# Fitting a minibinder to a BTB domain-containing protein

How can one small protein suit a surface where exposed hydrophobic side chains lie among arginines and glutamates? Covering the nonpolar groups is favourable, but burying a charge without a partner is costly. This site, on a BTB domain-containing protein from the PACMAD clade of grasses, poses that problem across helices, strands and loops.

Target sequence: MSSSLACAGGGDGGGGGSASTTVTATGWHVLKVEDYSQLKGIGVARRIKSNPFIVGGRSWCVTFFPDGSSEETVDWVCIGLRLERRRRHHDDDDGIAVARAKYSFLDQVGEPVPSSTVGGTSVRVFSRPGQSWVHPEFIRREDMESSHVRDDKFCIRCDVTVIERNCCQVPATVPPSDLRRHLGDLLAAGAGADVVFEVAGETLAAHKAVLAARSPVFKAEFFGALLKENAATATHVRIHGMEPRVFRAMLHFIYTDSLPEIGPDERMAMAQHLLVAADRYDMERLKSMCEFVLCMHVSEDVAVSTLVLAEQHGCHQLKEACFKILGSSGKYKELLLGDDLEHLASSSPSLLGELCARLGLDEL

Starting binder, 79 residues: SDARYVSDGDIELEIIPLSPDELDDDDLDYDSDDDPDGQLYRVHILRKNDDGEFVKEPEPLNNATMNESFQLFQSLLAQ

Backbone model:
């Protein structure tokens, strides 16, 4: 198996009672800004990236937002660290990095100014190149201009500590996990399949052991504690009440622990159908993922029907998301005058009561 | 705004879709066959304080996919 011994990266750190087995790599980079007046005004959320630099075998850049990172931070200068791809050396430099960063303005002698320093305390996970962690409120622009800008110039030092289990003595990095890809290939190829599902006239081959590992319902069906002579020998299973594309997406999740890409026009419908399927097969993680997708994309025109679905399946986070959309919408009266009100009143009167309470006194 | 909120217990995420103007060429070329929507987000972490109010942590995650935002949420809940 992989070498687990770490290089000594440094001492114990200090008096905080920390673990001494981690290997860290520390480096720093100075972003020197010249001609600041030409960068001011490039726009909200627009950033300048430093040259890439190497710490802990990974490539990084500092990001600087002279006009704020969002409309809420327009009075602030923002700073961040971005994980970059090392395109020339290895395909596997796209993996996870764990690091913390500290950012300081430098004074006229090149020393960090303690009162103009942020970060340095939180360890952050960068799960792929392109991710960044940012400090939207690094310093107020007025304060930076009065305290740090001299001759239209200033310097920011970024200290990066990468926390890794490997050291420089470890040979070439372990390739990224290929488990998801291999199991996805297994599903696609069907090699060794021992069950065939019939779904609305289509057939889908699968592997009982994989299904049982991922769903308590399939586990009970194929390997239940009351061993029936038929359970281990079932090779053909008919599925009712589900479209083949939904069952196929569910199988994709079972094998890869991820959802397939869904076009924007189908996203809500697929997520709703997969949520129902996840509930049917007792797959809590898939249900939570579908609930999360629905929360992110539910719109005013489907909020009532989605609310009913959330109540039916005990999706509390989705229920709250639907109430927020309906309560903040200027169109809720139009929605309530249509068929949605009649549907809600007949299918879930208690939901109608909750909706009316949220729209009533709280809206006045 | 286009911000979406997902809460459980003392943890809340404020999840904001990033526009193309907020991404560079490397971000626009990102390819993930397993990402349901192909959208990148800025994710703020909020934690409930002793007074029961959600307080925004100072350091958001930028350029997170939907799956990565979900994974962050789950990891925070496991603590």
């Amino acid at each position: 198996m992989s070498s687990s011994l770490a290089c000594a990266g440094g001492g114990d750190g200090g008096g905080g009672g920390s673990a001494s087995t981690t290997v860290t790599a520390t480096g720093w980079h100075v972003l020197k800004v010249e001609d600041y007046s030409q960068l001011k005004g490039i726009g909200v959320a627009r950033r300048i990236k430093s040259n890439p630099f190497i710490v802990g075998g990974r490539s990084w850049c500092v990001t600087f937002f002279p006009d704020g990172s969002s409309e809420e931070t327009v009075d602030w200068v923002c700073i961040g660290l971005r994980l970059e791809r090392r395109r020339r050396h290895h395909d596997d430099d796209d993996g996870i990095a764990v690091a913390r960063a500290k950012y300081s303005f430098l004074d006229q002698v090149g020393e960090p100014v303690p009162s103009s320093t942020v970060g340095g305390t939180s360890v952050r996970v960068f799960s792929r190149p392109g991710q960044s962690w940012v400090h939207p409120e690094f310093i107020r622009r007025e304060d930076m201009e009065s305290s740090h800008v001299r001759d239209d110039k200033f310097c920011i030092r970024c200290d990066v500590t990468v926390i890794e289990r490997n050291c420089c003595q470890v040979p070439a990095t372990v390739p990224p996990s290929d488990l998801r890809r291999h199991l996805g290939d297994l599903l696609a190829a069907g090699a060794g399949a021992d069950v065939v599902f019939e779904v609305a006239g289509e057939t889908l081959a699968a592997h009982k052991a994989v299904l049982a590992a991922r769903s308590p319902v399939f586990k009970a069906e194929f390997f239940g504690a009351l061993l029936k002579e038929n359970a281990a020998t079932a090779t053909h299973v008919r599925i009712h009440g589900m479209e083949p594309r939904v069952f196929r997406a569910m199988l994709h999740f079972i094998y890869t622990d991820s959802l397939p890409e869904i076009g924007p026009d189908e996203r809500m419908a697929m997520a709703q159908h997969l949520l129902v399927a996840a509930d049917r097969y007792d797959m809590e993680r898939l249900k939570s993922m579908c609930e999360f997708v629905l929360c992110m994309h539910v719109s005013e025109d489907v909020a009532v029907s989605t609310l009913v679905l959330a109540e039916q399946h005990g999706c509390h986070q989705l229920k709250e998301a639907c109430f927020k959309i309906l309560g903040s919408s200027g169109k809720y009266k139009e929605l309530l005058l249509g068929d949605d009100l009649e549907h809600l009143a007949s299918s879930s009167p208690s939901l109608l009561g909750e909706l009316c309470a949220r729209l009533g006194l709280d809206e006045l | 705004s286009d911000a979406r909120y997902v809460s459980d217990g003392d943890i809340e995420l404020e999840i904001i879709p990033l526009s193309p103007d907020e991404l560079d060429d490397d971000d626009l070329d990102y390819d993930s066959d397993d990402d349901p929507d192909g959208q990148l987000y800025r994710v703020h972490i909020l934690r409930k304080n002793d007074d029961g109010e959600f307080v925004k942590e100072p350091e958001p995650l930028n350029n997170a996919t939907m799956n990565e935002s979900f994974q962050l949420f789950q990891s925070l809940l496991a603590q």

All structures and binding effects here are predictions, and none comes from a measurement. Every substitution is in the binder, and each design is compared with the baseline, the best design up to that point.

## 1. E59S and F70M

Binder E59 pairs with target R124 and lies against W133, V134 and H135, while binder F70 rests on target S288, M289 and F292. Does this design gain or lose predicted affinity?

It loses affinity, and no reliable bound arrangement emerges. Serine shortens one side chain and methionine replaces an aromatic ring, so either could cost packing.

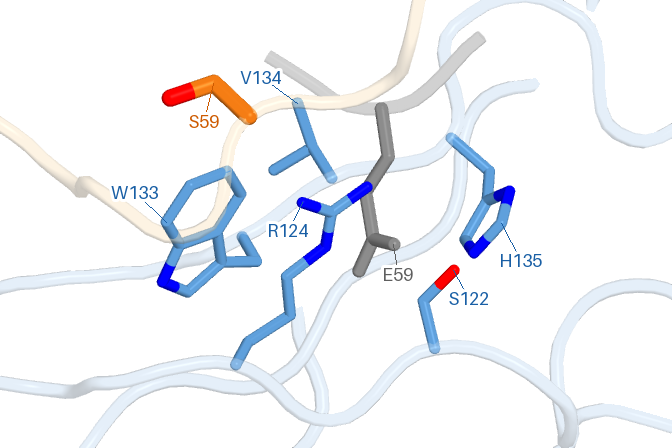
E59S is overlaid on the baseline pose near target R124, W133 and H135, with the old side chain gray, the new one orange and target residues blue. Each close-up shows one of several predicted models, with close polar atoms joined by dashes; the description keeps to bonds found in a majority of the models.

## 2. E68R

Binder E68 forms a salt bridge with target R128 and a hydrogen bond with Q131. Is the target predicted to be bound less tightly after E68R?

Yes, far less tightly, with no dependable placement of the binder. Reversing the charge probably turns attraction to R128 into repulsion.

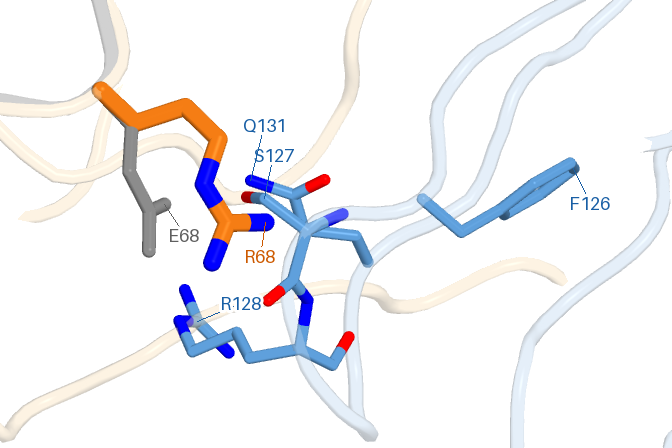
E68R is overlaid on the baseline pose beside target R128 and Q131.

## 3. D34S and E59V

Binder D34 pairs with target R180, and E59 with target R124. Is modelled complex formation favoured or disfavoured by these substitutions?

Neither; it is about the same, and the baseline stays. Both salt bridges disappear, but V59 still touches target W133, V134 and H135. Those bridges seem dispensable, so losing the one to R124 is unlikely to explain design 1 alone.

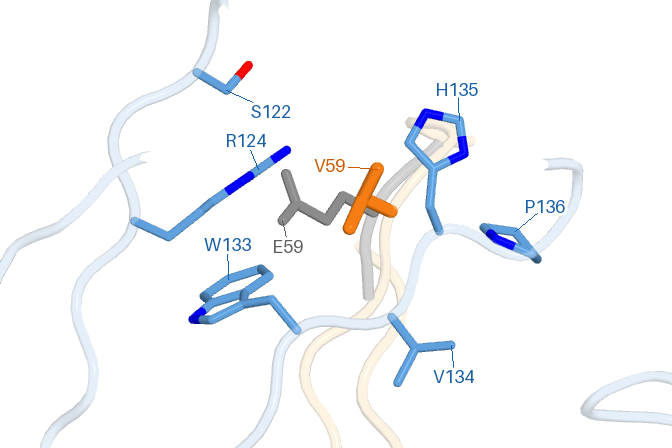
E59V is shown with target R124, W133, V134 and H135.

## 4. V6Y and M66E

Binder V6 touches target F292 and C295, and M66 lies on target F292, V293, M296 and H297. Would skipping this design mean missing a better predicted binder?

Yes, it is expected to bind better and becomes the baseline. Y6 keeps valine's partners and reaches target Q317, while E66 gives up V293 but hydrogen-bonds to H297. Broader coverage, the new bond or both may be responsible.

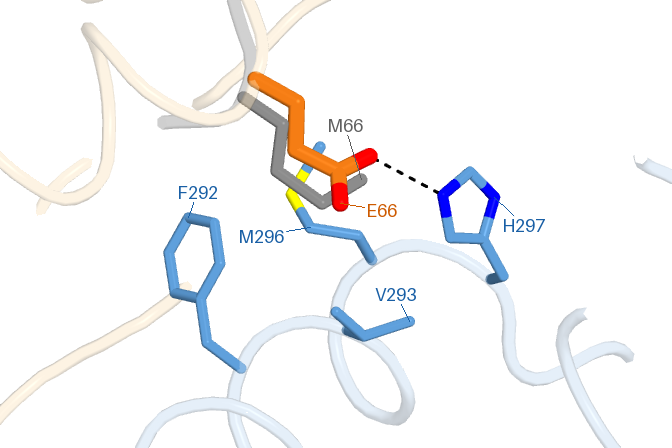
M66E is shown with target F292, V293, M296 and H297.

## 5. I15A and Y41S

Binder I15 and Y41 both lean on target M296, and I15 also meets F292. Do these substitutions improve predicted binding?

No, it is much worse, and the model cannot place the binder reliably. Shrinking both side chains probably uncovers this hydrophobic patch and may loosen the binder's own fold.

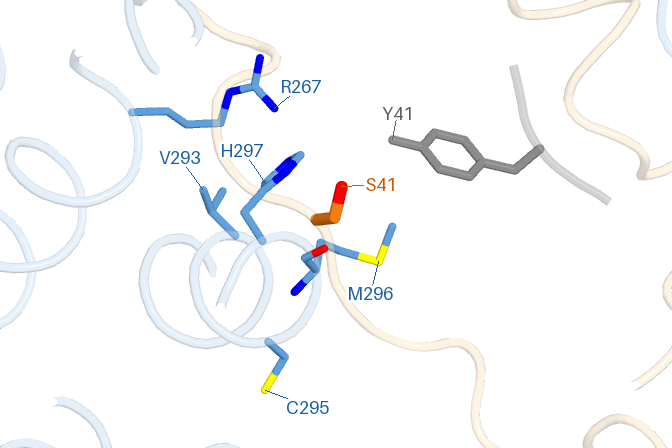
Y41S is overlaid on the baseline pose near target M296 and H297.

## 6. P60F

Binder P60 touches target V134 and P136 and shares a backbone hydrogen bond with V134. Does P60F gain or lose predicted affinity?

It gains a great deal and becomes the baseline. F60 keeps those contacts and reaches target S69. Binder P58 and E59 now hydrogen-bond to target H135, and binder L72 meets target W133. The larger ring likely fills space proline leaves empty, and a freer backbone may help its neighbours settle.

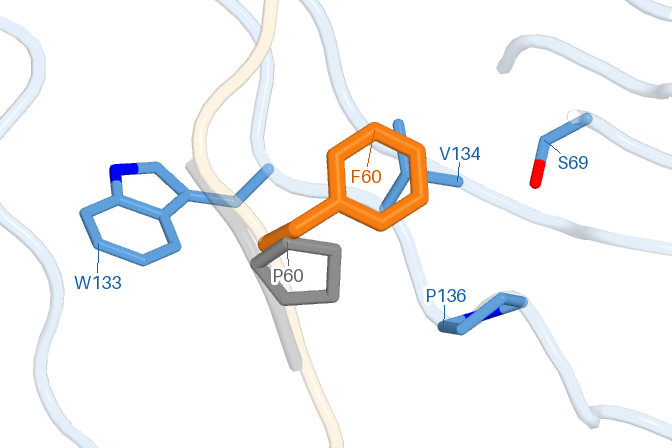
P60F is shown with target S69, W133, V134 and P136.

## 7. E57Q, L61D and E68D

Binder E57 pairs with target R124, L61 rests on target Q131 and W133, and E68 engages target R128 and Q131. Is the target expected to be held less tightly?

Yes, much less, and the bound arrangement is uncertain. Neutralising E57, placing a charge against tryptophan and shortening E68 could each contribute.

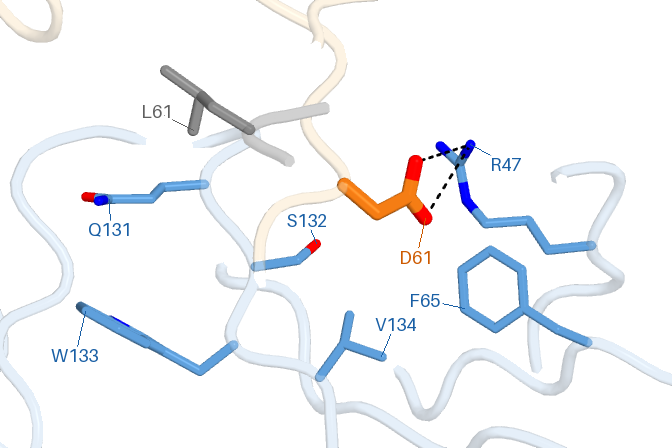
L61D is shown with target Q131, S132 and W133.

## 8. N62D and E66M

Binder N62 bonds backbone to backbone with target S132, and E66 hydrogen-bonds to target H297. Do these substitutions favour or disfavour the modelled complex?

Neither, so the baseline stays. D62 keeps the backbone bond and pairs with target R47, while M66 touches H297 without a hydrogen bond. The effects may cancel, or both positions may simply be tolerant.

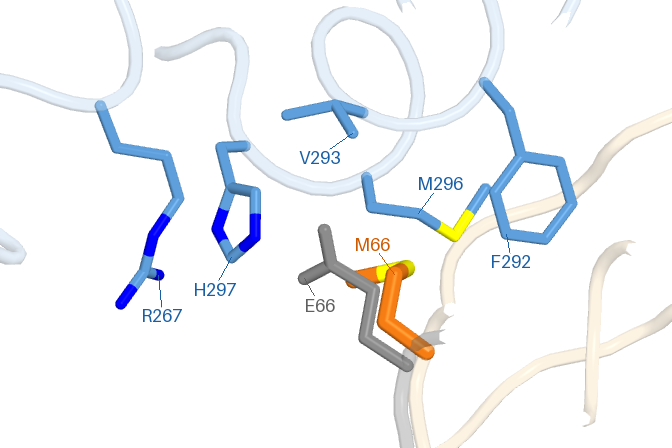
E66M is shown with target F292, M296 and H297.

## 9. A64L, E66F and E68Q

Binder A64 grazes target R128 and Q131, E66 bonds to target H297, and E68 pairs with target R128. Would leaving this design out forfeit a better predicted binder?

No, predicted binding falls sharply. L64 adds no real contact, and F66 reaches target V293 but loses H297. Q68 hydrogen-bonds to R128 and Q131 yet cannot form a salt bridge. That lost charge is a plausible cause, though the added bulk elsewhere could also matter.

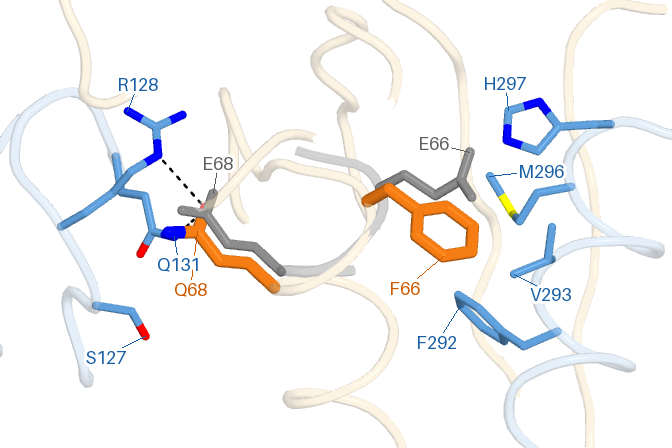
E66F and E68Q are shown with target R128, Q131, F292, M296 and H297.

## 10. L61V

Binder L61 sits against target Q131 and W133. Does L61V improve predicted binding?

No, it binds worse in the model. V61 touches the same residues, so the contacts do not explain the decline. Perhaps the shorter side chain covers the tryptophan less well.

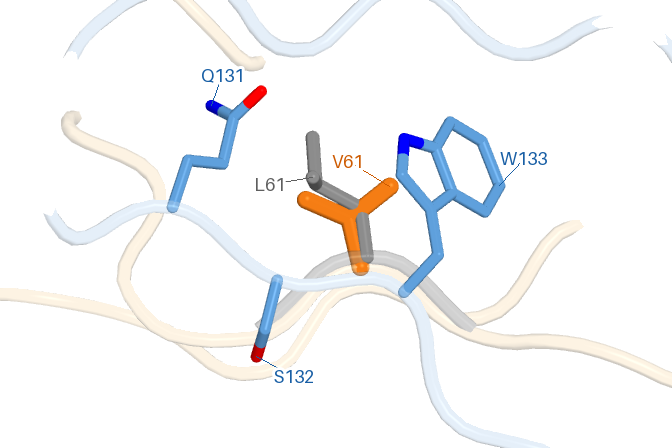
L61V is shown with target Q131, S132 and W133.

## 11. Y5V

Binder Y5 lies along target K324. Does Y5V gain or lose predicted affinity?

Neither; it is essentially unchanged, and the baseline stays. V5 only brushes K324, and binder E12 loses its salt bridge to that lysine, suggesting this spot contributes little.

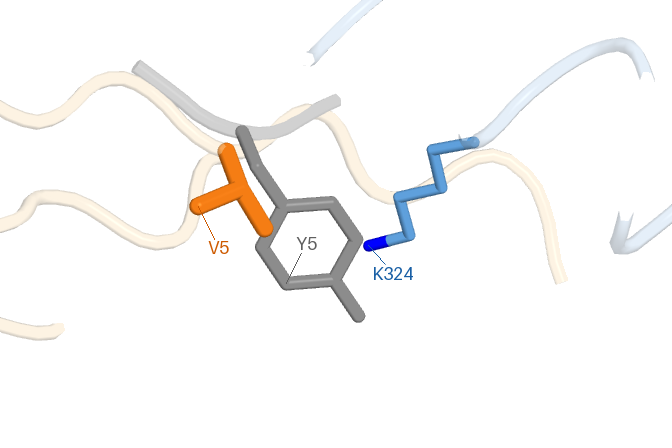
Y5V is shown beside target K324.

## 12. T65E

Binder T65 scarcely reaches target R128. Is the target predicted to be bound less tightly after T65E?

No, about equally tightly, and the baseline stays. E65 lies against R128 and forms a salt bridge. Binder E68 already pairs with that arginine, so another acid may add little.

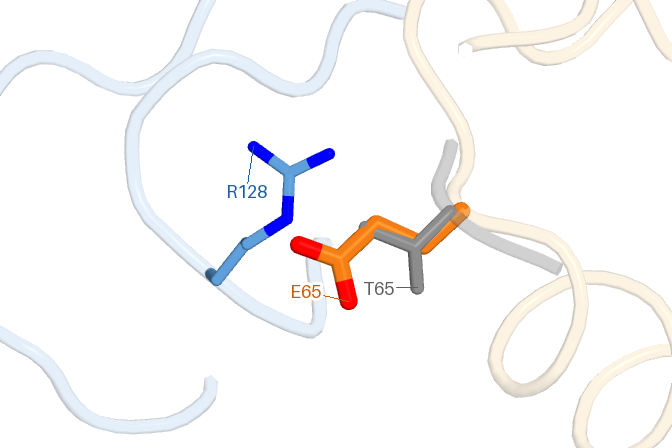
T65E is shown beside target R128.

## 13. D8K, D35N and N63E

Binder D8 skims target Q317, D35 has no consistent partner, and N63 hydrogen-bonds to target R128 and G130. Is modelled complex formation favoured or disfavoured?

Favoured, making this the baseline. K8 and N35 gain no contacts. E63 keeps the backbone bond to R128 and trades G130 for hydrogen bonds to target S132 and salt bridges to R47 and R82. It is the likeliest contributor, although the other substitutions also alter the binder's charge.

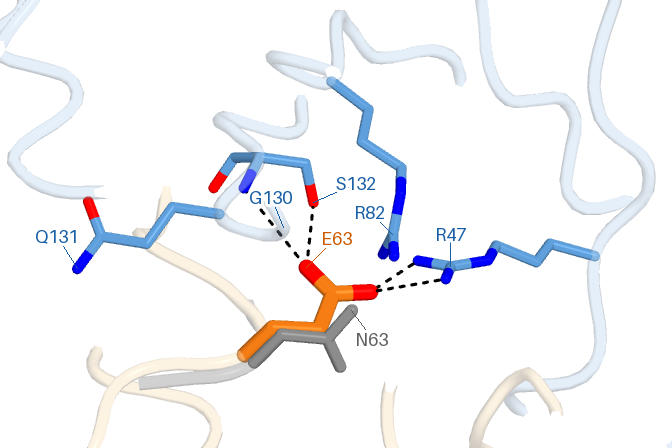
N63E is shown with target R47, R82, G130 and S132.

## 14. D24N, N62L and E68M

Binder D24 pairs with target R47, K49 and R82, N62 bonds to the backbone of target S132, and E68 pairs with target R128. Would passing over this design mean missing a better predicted binder?

No, predicted binding is far weaker, with no trustworthy bound structure. Removing acids that face basic residues is the probable cost, though N62L may share the blame.

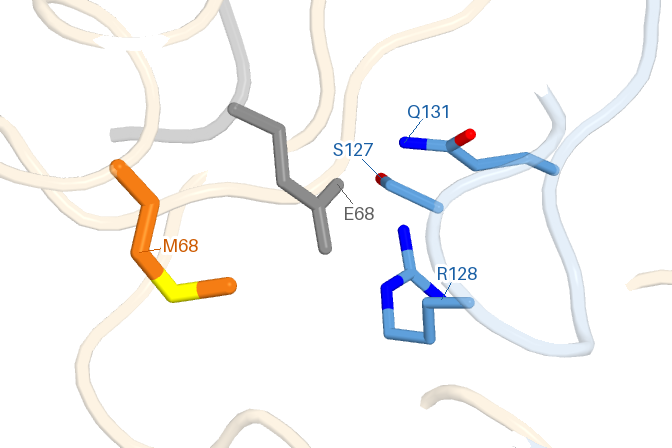
E68M is overlaid on the baseline pose beside target R128 and Q131.

## What this target wants

Design 13 is the best overall, carrying V6Y, D8K, D35N, P60F, N63E and M66E. It is predicted to bind far better than the start, with a confidently modelled interface.

Final binder: SDARYYSKGDIELEIIPLSPDELDDDDLDYDSDDNPDGQLYRVHILRKNDDGEFVKEPEFLNEATENESFQLFQSLLAQ

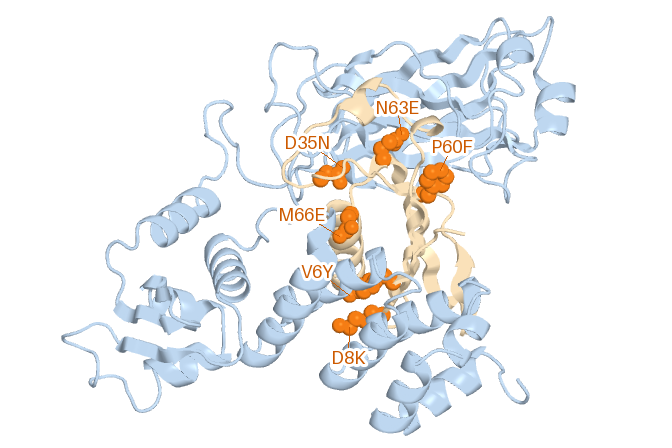
The final complex shows the target in pale blue and the binder in pale orange, with side chains that differ from the start as orange spheres.

Along the target strand from Q131 to H135, the predictions favour backbone pairing through binder positions 60 and 62, an aromatic ring at 60 and leucine over valine at 61. On the target helix bearing F292 and M296, they favour hydrophobic cover from binder Y6, I15, Y41 and F70, though none is tested alone. Position 66 appears to accept glutamate or methionine.

They also favour well-placed acids: binder E68 against target R128 and, less certainly, E63 and D24 against target R47 and R82. Extra salt bridges do not automatically help. Avoid shrinking the hydrophobic contacts or reversing the charge at 68, and be wary of any change there, since every design that replaces E68 is predicted to bind far worse.